# Tuning a nanobody against YafQ

The target is the bacterial mRNA interferase toxin YafQ: MLALVWSRRFKKDYARCLSQGKDMRTLDTLLSLLMNAKPLPPQYTDHPLKGEWAHYRDAHIEFDWILIYRIDRESKSLLLAALGSHSEIL

The starting binder is a nanobody: EVQLVESGGGLVQAGGSLRLSCVASGITFRFSFAAWYRQPPGNERDWVATILDDLPFYADSVKGRFTVSRDNAKNTLYLQMNSLEPEDTATYYCWDFVRGIWGQGTLVTVSS

Structure prediction before any mutation:
Amino acid sequence: MLALVWSRRFKKDYARCLSQGKDMRTLDTLLSLLMNAKPLPPQYTDHPLKGEWAHYRDAHIEFDWILIYRIDRESKSLLLAALGSHSEIL
Amino acid sequence: EVQLVESGGGLVQAGGSLRLSCVASGITFRFSFAAWYRQPPGNERDWVATILDDLPFYADSVKGRFTVSRDNAKNTLYLQMNSLEPEDTATYYCWDFVRGIWGQGTLVTVSS
Repeated sequence: MLALVWSRRFKKDYARCLSQGKDMRTLDTLLSLLMNAKPLPPQYTDHPLKGEWAHYRDAHIEFDWILIYRIDRESKSLLLAALGSHSEIL
Repeated sequence: EVQLVESGGGLVQAGGSLRLSCVASGITFRFSFAAWYRQPPGNERDWVATILDDLPFYADSVKGRFTVSRDNAKNTLYLQMNSLEPEDTATYYCWDFVRGIWGQGTLVTVSS
């Protein structure tokens, strides 16, 4: 199981998503899959990012609600980097 | 290996207070990303509060009335519930994101 780590930006994003009424249960489901290194179902549209987000991945929790994350195999950790809509993050 | 056990639930009159505890088994445990959820009778589990590092977050329905905190020396996550309302009646669960584990739940009943 991967160790969960999070950025300062993720904490701010978490607060913003809560204020927007996002269903945190759906985020919890995605995090559980990632922490257990489970394959993500296709609806998450999980894919790698480029440019300034090189080495990060984008997983869609819901329509236009995404998690930006990275897995570090050396430290066996899951880094939560950002959370929100495409326009809020990308 | 690690288990979470909630306690402190019970029957309380509207306007009253309760403090829930979630105790982690084991010598070395730290709540760093953890939450309280509640499940009202016949309904889905709803988010109540989160502690993320030292930052607390609250659902709008409990903001100003509930306080999440922790005492890592006691391996315990707390939920202080003040000004309780009948709508707060539910089974309350703690959730540790870091280890991906749920507690067994503690029932809170608020009578009018």

The site is largely helical, including target Phe10, Lys11, Tyr14, Ala15, Leu18, Arg25, Asp28, Leu31 and Met35, with Leu4 and Trp6 on a strand. Numbering is sequential along each chain and follows no antibody scheme.

All structures and binding outcomes here are computed, not measured. Each step mutates the best binder so far, called the reference, and is compared with it.

## Step 1

Ser32 in CDR1 touches target Trp6, while Leu52 in CDR2 meets target Trp6, Phe10 and Lys11. What verdict would you give Ser32 to Tyr with Leu52 to Asn?

Unfavourable; predicted binding falls sharply, and the starting design remains the reference. No reliable complex emerges, perhaps because polar Asn suits the aromatic patch poorly or Tyr crowds it.

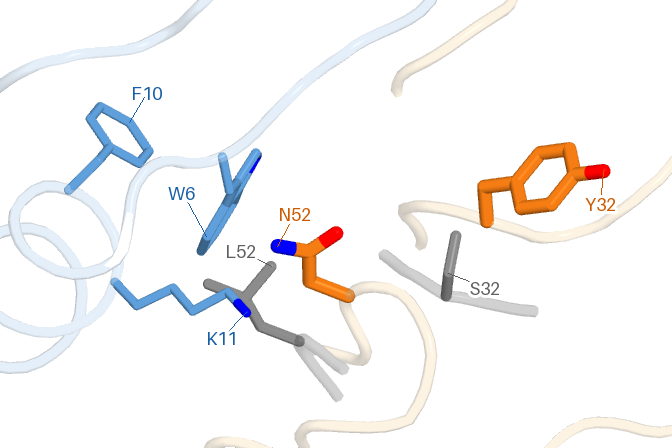
Leu52 to Asn and Ser32 to Tyr, with old side chains gray, new ones orange, and target Trp6, Phe10 and Lys11 blue. The close-ups each come from a single predicted structure, whose polar contacts are dashed; the text counts only contacts that most of the models share.

## Step 2

Ser32 touches target Trp6, Thr50 in CDR2 hydrogen-bonds to target Tyr14, and Phe97 in CDR3 lies against target Asp28 and Leu31. How do Ser32 to Asn, Thr50 to Phe and Phe97 to Asn change predicted affinity?

They lower predicted affinity greatly. The binder cannot be placed with confidence; losing both a hydroxyl and a packed ring may be responsible.

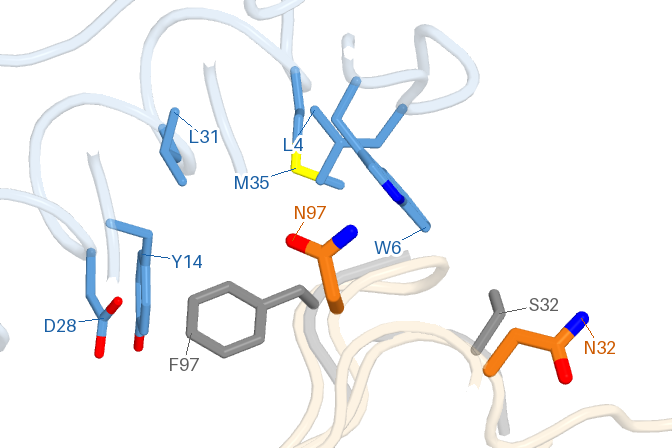
Phe97 to Asn and Ser32 to Asn, overlaid on the earlier pose near target Trp6, Asp28 and Leu31.

## Step 3

Phe33 in CDR1 nestles among target Leu4, Trp6, Phe10 and Tyr14, and Phe57 in CDR2 covers target Tyr14, Ala15 and Leu18. Is Phe33 to Leu with Phe57 to Tyr likely to gain or lose modelled affinity?

A heavy loss is predicted. The pose is uncertain, but Leu may be too small to span the target's aromatic cluster.

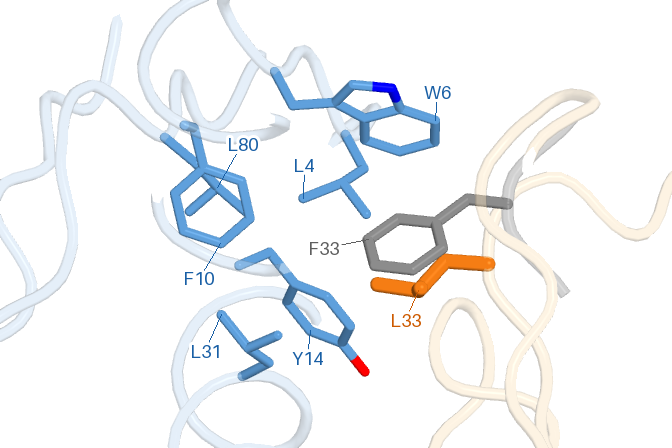
Phe33 to Leu beside target Leu4, Trp6, Phe10 and Tyr14.

## Step 4

Thr50 bonds to target Tyr14, Leu52 meets target Trp6, Phe10 and Lys11, and Arg99 in CDR3 grazes target Met1 and Met35. How would you judge Thr50 to Ser, Leu52 to Tyr and Arg99 to Phe?

Neutral; predicted binding is about flat, so the reference stays. Ser50 keeps the hydrogen bond, Tyr52 bonds to the backbone of target Trp6, and Phe99 rests on target Met1. Losses elsewhere, including binder Asp53's hydrogen bond to Trp6, may offset the gains.

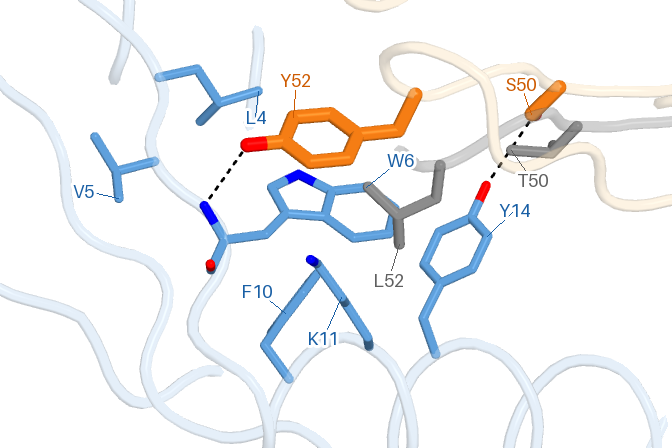
Leu52 to Tyr and Thr50 to Ser beside target Trp6, Lys11 and Tyr14.

## Step 5

Next to Leu52 on the aromatic patch, binder Asp53 bonds to target Trp6 and forms a salt bridge with target Lys11. What do Leu52 to Ala and Asp53 to Asn do to computed affinity?

Computed affinity drops steeply, with no dependable pose. Ala removes nonpolar bulk and Asn removes the charge, and either could matter.

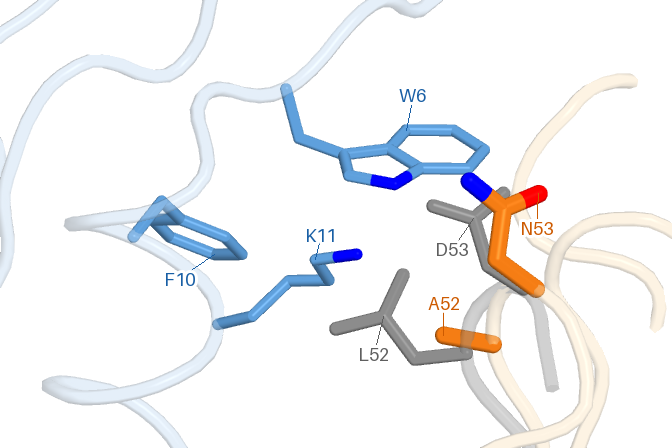
Leu52 to Ala and Asp53 to Asn, overlaid on the earlier pose near target Trp6, Phe10 and Lys11.

## Step 6

Phe33 sits in the aromatic cluster, and Leu55 in CDR2 leans on target Lys11. Would you expect a gain or a loss from Phe33 to Thr with Leu55 to Phe?

A loss of affinity is predicted. The complex is unresolved, though small, polar Thr seems a poor substitute for a ring among rings.

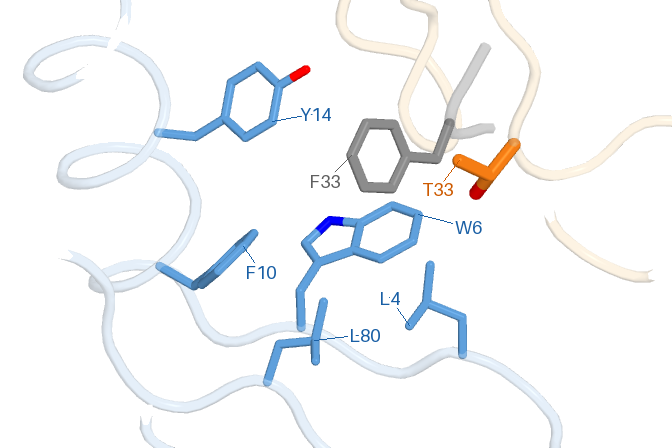
Phe33 to Thr beside target Leu4, Trp6, Phe10 and Tyr14.

## Step 7

Phe57 covers target Tyr14, Ala15 and Leu18, Phe97 meets target Asp28 and Leu31, and Gly100 in CDR3 brushes target Met35. What is your verdict on Phe57 to His, Phe97 to Glu and Gly100 to Asp?

Strongly unfavourable for predicted binding. No trustworthy pose results, and the two new carboxylates may be repelled by target Asp28.

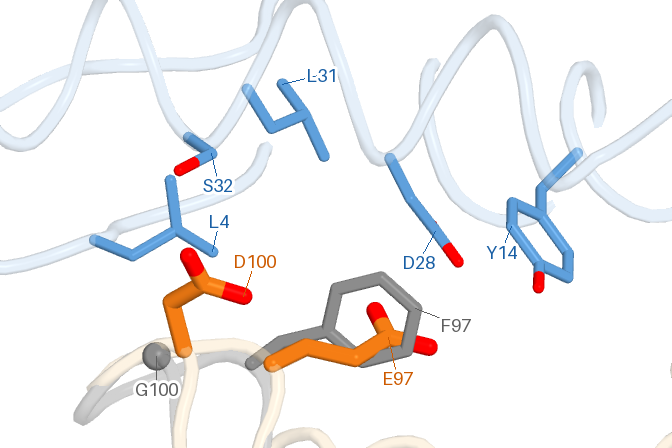
Phe97 to Glu and Gly100 to Asp, overlaid on the earlier pose near target Asp28 and Leu31.

## Step 8

Leu55 leans on target Lys11, and Phe57 on target Tyr14, Ala15 and Leu18. How does Leu55 to Asp with Phe57 to Tyr change predicted affinity?

It raises predicted affinity, and both mutations enter the reference. Tyr57 keeps target Ala15 and Leu18, while Asp55 has no steady partner. The contacts do not explain the gain, although a negative charge near target Lys11 could help.

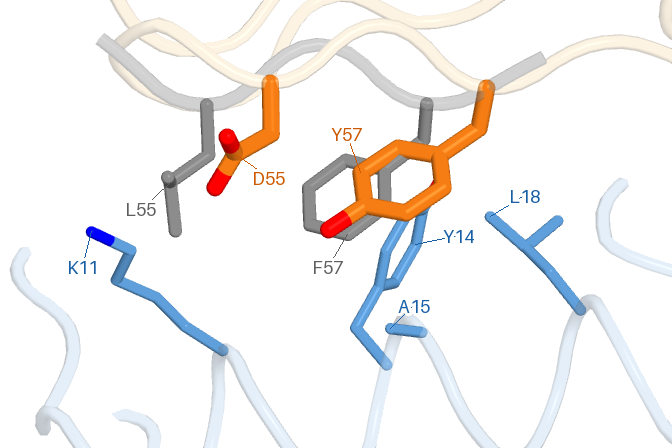
Phe57 to Tyr and Leu55 to Asp beside target Lys11, Tyr14, Ala15 and Leu18.

## Step 9

Phe33 occupies the aromatic cluster, Leu52 now touches target Trp6, Lys11 and Tyr14, and Asp53 pairs with that lysine. Do you expect Phe33 to Tyr, Leu52 to Gln and Asp53 to Asn to gain or lose affinity?

They are predicted to lose a great deal. The pose is unreliable; added polarity in a nonpolar patch and the missing salt bridge are both plausible causes.

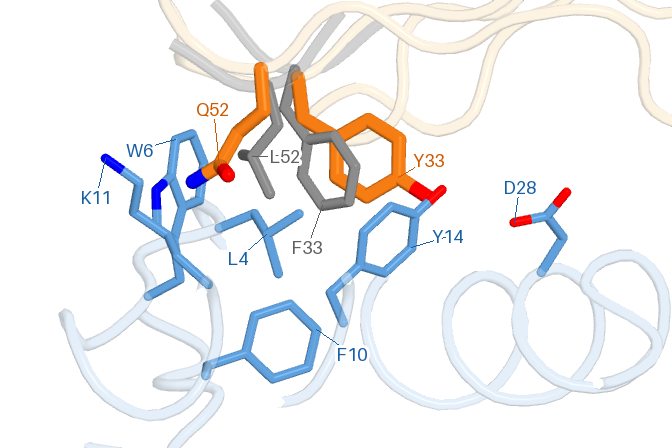
Phe33 to Tyr and Leu52 to Gln, overlaid on the earlier pose near target Trp6, Phe10 and Tyr14.

## Step 10

Phe33 and Leu52 share target Trp6 and Tyr14, while Tyr57 covers target Ala15 and Leu18. How would you rate Phe33 to Leu, Leu52 to Arg and Tyr57 to Arg?

Unfavourable; modelled binding falls far, and no clear pose emerges. Two rings disappear, and Arg52 may bring positive charge too close to target Lys11.

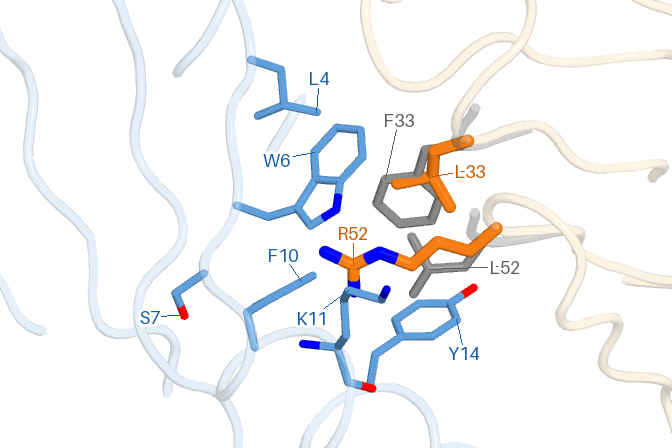
Phe33 to Leu and Leu52 to Arg, overlaid on the earlier pose near target Trp6, Lys11 and Tyr14.

## Step 11

Tyr57 rests on target Ala15 and Leu18, and Phe97 on target Asp28 and Leu31. How does Tyr57 to Val with Phe97 to Leu affect computed affinity?

It lowers computed affinity. Val57 retains only target Leu18, Leu97 trades target Asp28 for Leu4, and binder Val98 leaves target Trp6. The smaller side chains probably cover the helices less well than rings do.

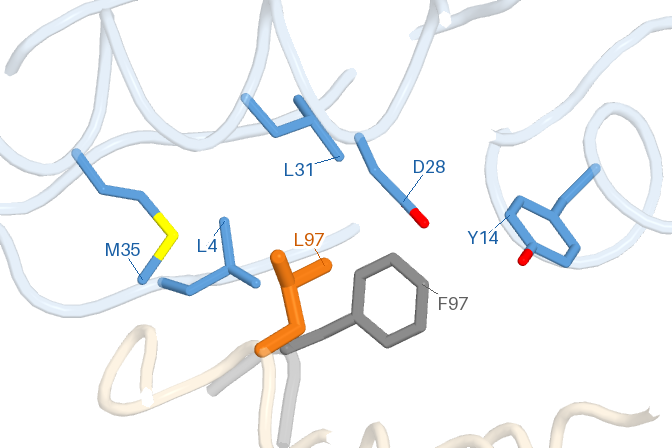
Phe97 to Leu beside target Leu4, Asp28 and Leu31.

## Step 12

Leu52 touches target Trp6, Lys11 and Tyr14, Val98 in CDR3 meets target Trp6, and Gly100 grazes target Met35. Is a gain or a loss likelier from Leu52 to Phe, Val98 to Thr and Gly100 to Ala?

A large affinity gain is predicted, and all three join the reference. Phe52 adds target Phe10, Thr98 keeps target Trp6, and Ala100 reaches the target's Ser32 and Met35. Binder Trp95 and Phe97 also pick up target Asp28 and Tyr14, respectively. Fuller packing probably explains the result, though no single mutation can take the credit.

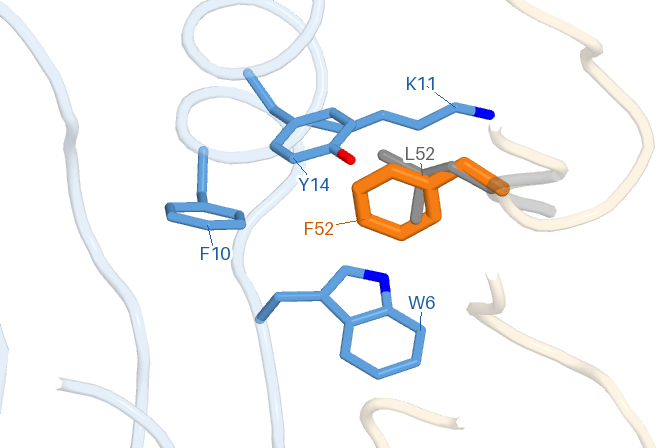
Leu52 to Phe beside target Trp6, Phe10, Lys11 and Tyr14.

## Step 13

Tyr57 covers target Ala15 and Leu18, and Thr98 touches target Trp6. What verdict fits Tyr57 to Val with Thr98 to Ser?

Unfavourable; predicted binding drops sharply. Val57 only skims target Ala15, and Ser98 loses target Trp6. Both replacements seem too small to hold the earlier contacts.

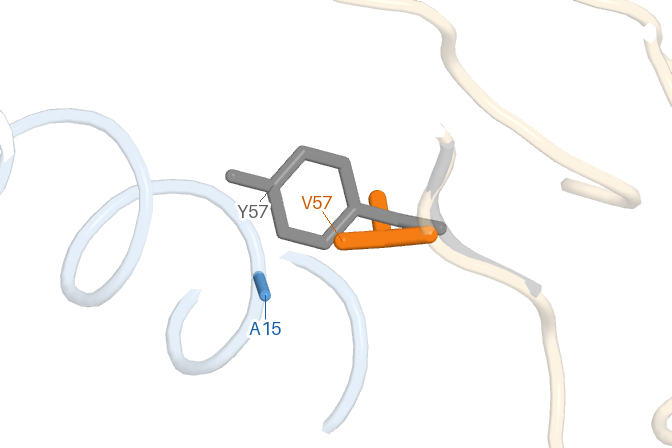
Tyr57 to Val near target Ala15, with the old binder overlaid on the new pose.

## Step 14

Phe33 and Phe52 share target Trp6, Phe10 and Tyr14, while Tyr57 meets target Ala15 and Leu18. How do Phe33 to Leu, Phe52 to Tyr and Tyr57 to Asn change modelled affinity?

Modelled affinity is much lower. Without a reliable pose the cause is uncertain, but removing the rings at 33 and 57 echoes step 10.

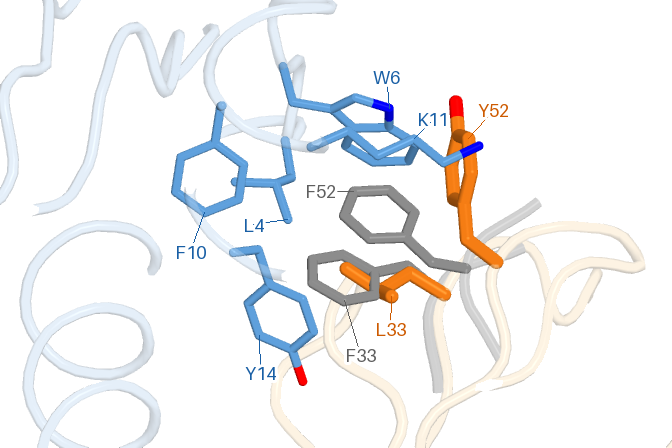
Phe52 to Tyr and Phe33 to Leu, overlaid on the earlier pose near target Trp6, Phe10 and Tyr14.

## Step 15

Phe33 contacts target Trp6, Phe10 and Tyr14, and Tyr57 contacts target Ala15 and Leu18. Would you expect Phe33 to Trp with Tyr57 to Phe to gain or lose affinity?

Likely neither; predicted affinity roughly holds, and the reference stays. Trp33 additionally reaches target Leu4, Leu31 and Leu80, while Phe57 keeps the same partners. Both positions appear to accept another ring, but more contacts need not mean a better design.

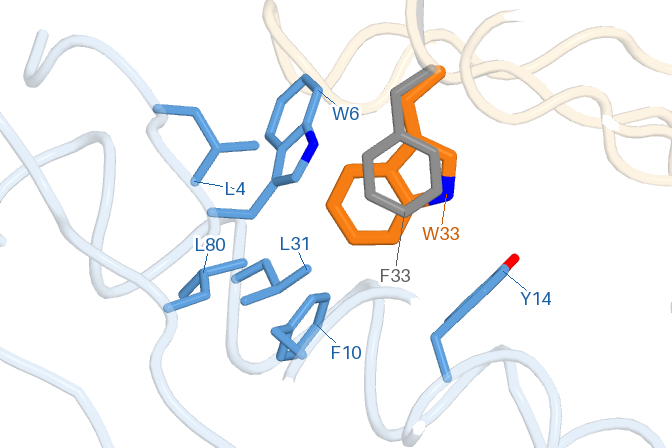
Phe33 to Trp among target Leu4, Trp6, Phe10, Tyr14, Leu31 and Leu80.

## Step 16

Phe33 meets target Trp6, Phe10 and Tyr14, and Phe97 spans target Tyr14, Asp28 and Leu31. How would you judge Phe33 to Met with Phe97 to Leu?

Very unfavourable for computed binding. Met33 loses target Phe10, and Leu97 keeps only target Asp28. Being hydrophobic is apparently not enough without a ring's broad face.

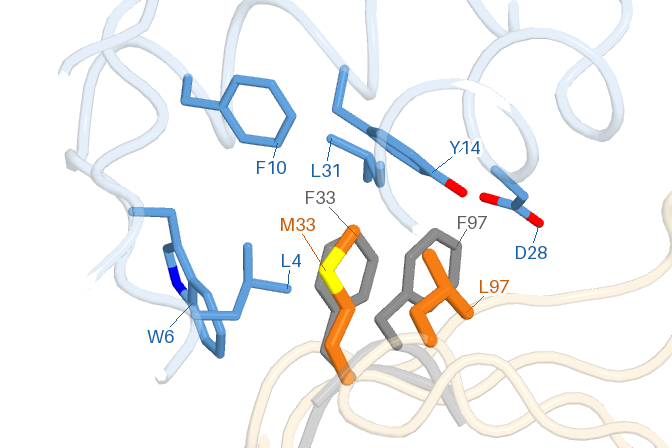
Phe97 to Leu and Phe33 to Met beside target Trp6, Phe10, Tyr14 and Asp28.

## Step 17

Phe29 in CDR1 has no stable target contact, while Phe97 lies against target Tyr14, Asp28 and Leu31. What do Phe29 to Ser and Phe97 to Tyr do to predicted affinity?

Predicted affinity rises, and both enter the reference. Tyr97 preserves the packing and adds hydrogen bonds to target Tyr14 and Asp28. Ser29 makes no steady contact, so the Tyr hydroxyl is the likelier cause, though it is not tested alone.

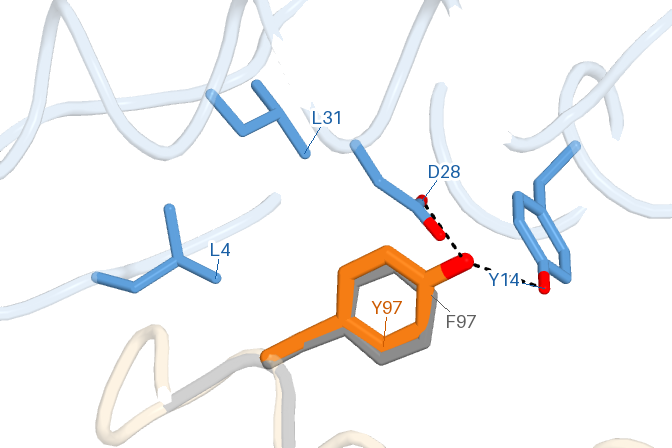
Phe97 to Tyr beside target Tyr14, Asp28 and Leu31.

## Step 18

Thr50 bonds to target Tyr14, Phe52 spans target Trp6, Phe10, Lys11 and Tyr14, and Tyr57 covers target Ala15 and Leu18. Do you expect a gain or a loss from Thr50 to Ala, Phe52 to Leu and Tyr57 to Lys?

A large loss of affinity is predicted. Lys57 keeps its position's partners, but Ala50 lacks the hydrogen bond, Leu52 misses target Phe10 and Lys11, and binder Phe33 loses target Phe10 and Tyr14. The aromatic core seems to loosen.

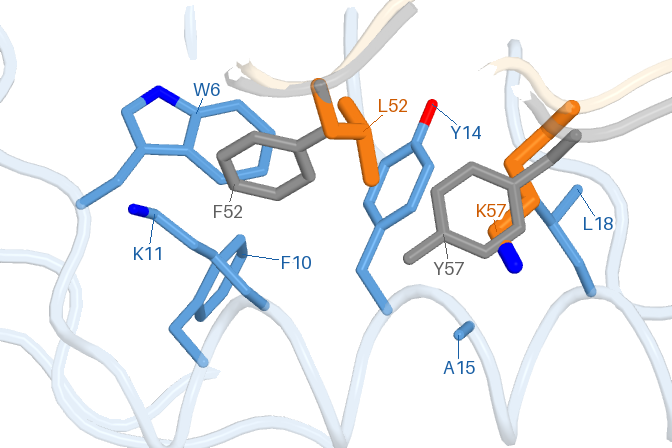
Phe52 to Leu and Tyr57 to Lys beside target Trp6, Phe10, Ala15 and Leu18.

## Step 19

Phe52 spans target Trp6, Phe10, Lys11 and Tyr14, whereas Pro56 in CDR2 has no lasting target contact. What verdict would you give Phe52 to Leu with Pro56 to Thr?

Unfavourable; predicted binding falls steeply despite new hydrogen bonds elsewhere. Leu52 again keeps only target Trp6 and Tyr14, and binder Phe33 again loses target Phe10 and Tyr14. The ring at 52 may help seat Phe33, although replacing Pro could also relax the loop.

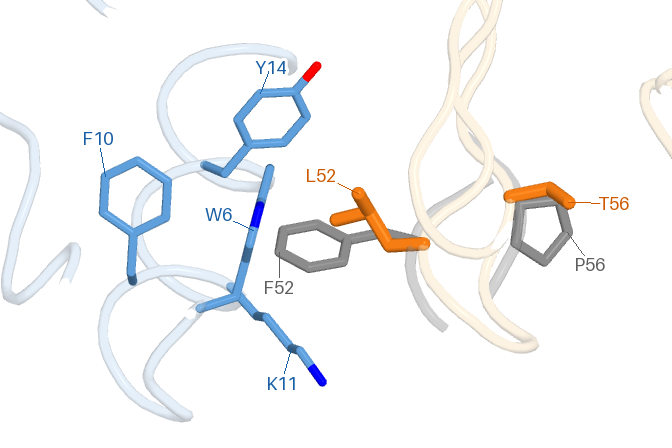
Phe52 to Leu and Pro56 to Thr, shown with target Trp6, Phe10, Lys11 and Tyr14.

## What YafQ wants from a binder

The best design overall is the reference from step 17: EVQLVESGGGLVQAGGSLRLSCVASGITSRFSFAAWYRQPPGNERDWVATIFDDDPYYADSVKGRFTVSRDNAKNTLYLQMNSLEPEDTATYYCWDYTRAIWGQGTLVTVSS

It carries Phe29 to Ser, Leu52 to Phe, Leu55 to Asp, Phe57 to Tyr, Phe97 to Tyr, Val98 to Thr and Gly100 to Ala. Its interface is confidently modelled, and its predicted binding is far better than the starting design's.

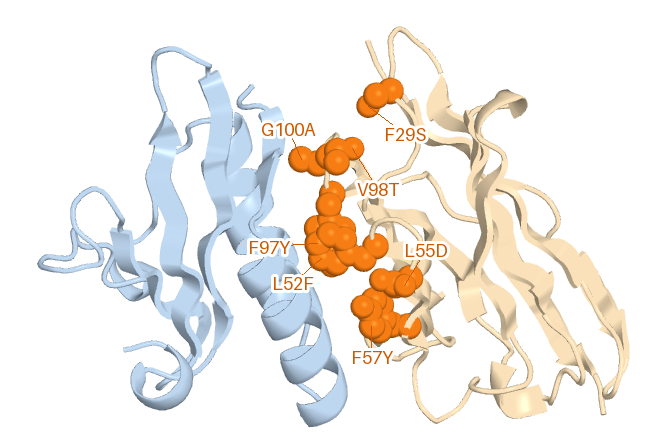
The final complex, with the target pale blue, the binder pale orange and mutated side chains as orange spheres.

The predictions favour rings at binder positions 33 and 52 against target Trp6, Phe10 and Tyr14, with Phe at both and Trp tolerated at 33. They favour Tyr or Phe at 57 over target Ala15 and Leu18, and Tyr at 97, which packs against target Leu31 while bonding to target Tyr14 and Asp28.

Around this core, the favoured design has a small hydroxyl side chain at 50 for target Tyr14, and Asp at 53 and 55, both of which form salt bridges with target Lys11 in the final model. Thr98 meets target Trp6, and Ala100 meets target Met35. The binder's framework also contributes, although it is never varied: Tyr37, Glu44 and Arg45 engage target Arg25, and Trp47 covers target Leu18.

The predictions argue against replacing the core rings with smaller or charged side chains, removing the charge at 53, or placing like charges near target Lys11 or Asp28. Because every step combines mutations, these preferences for individual positions remain inferences.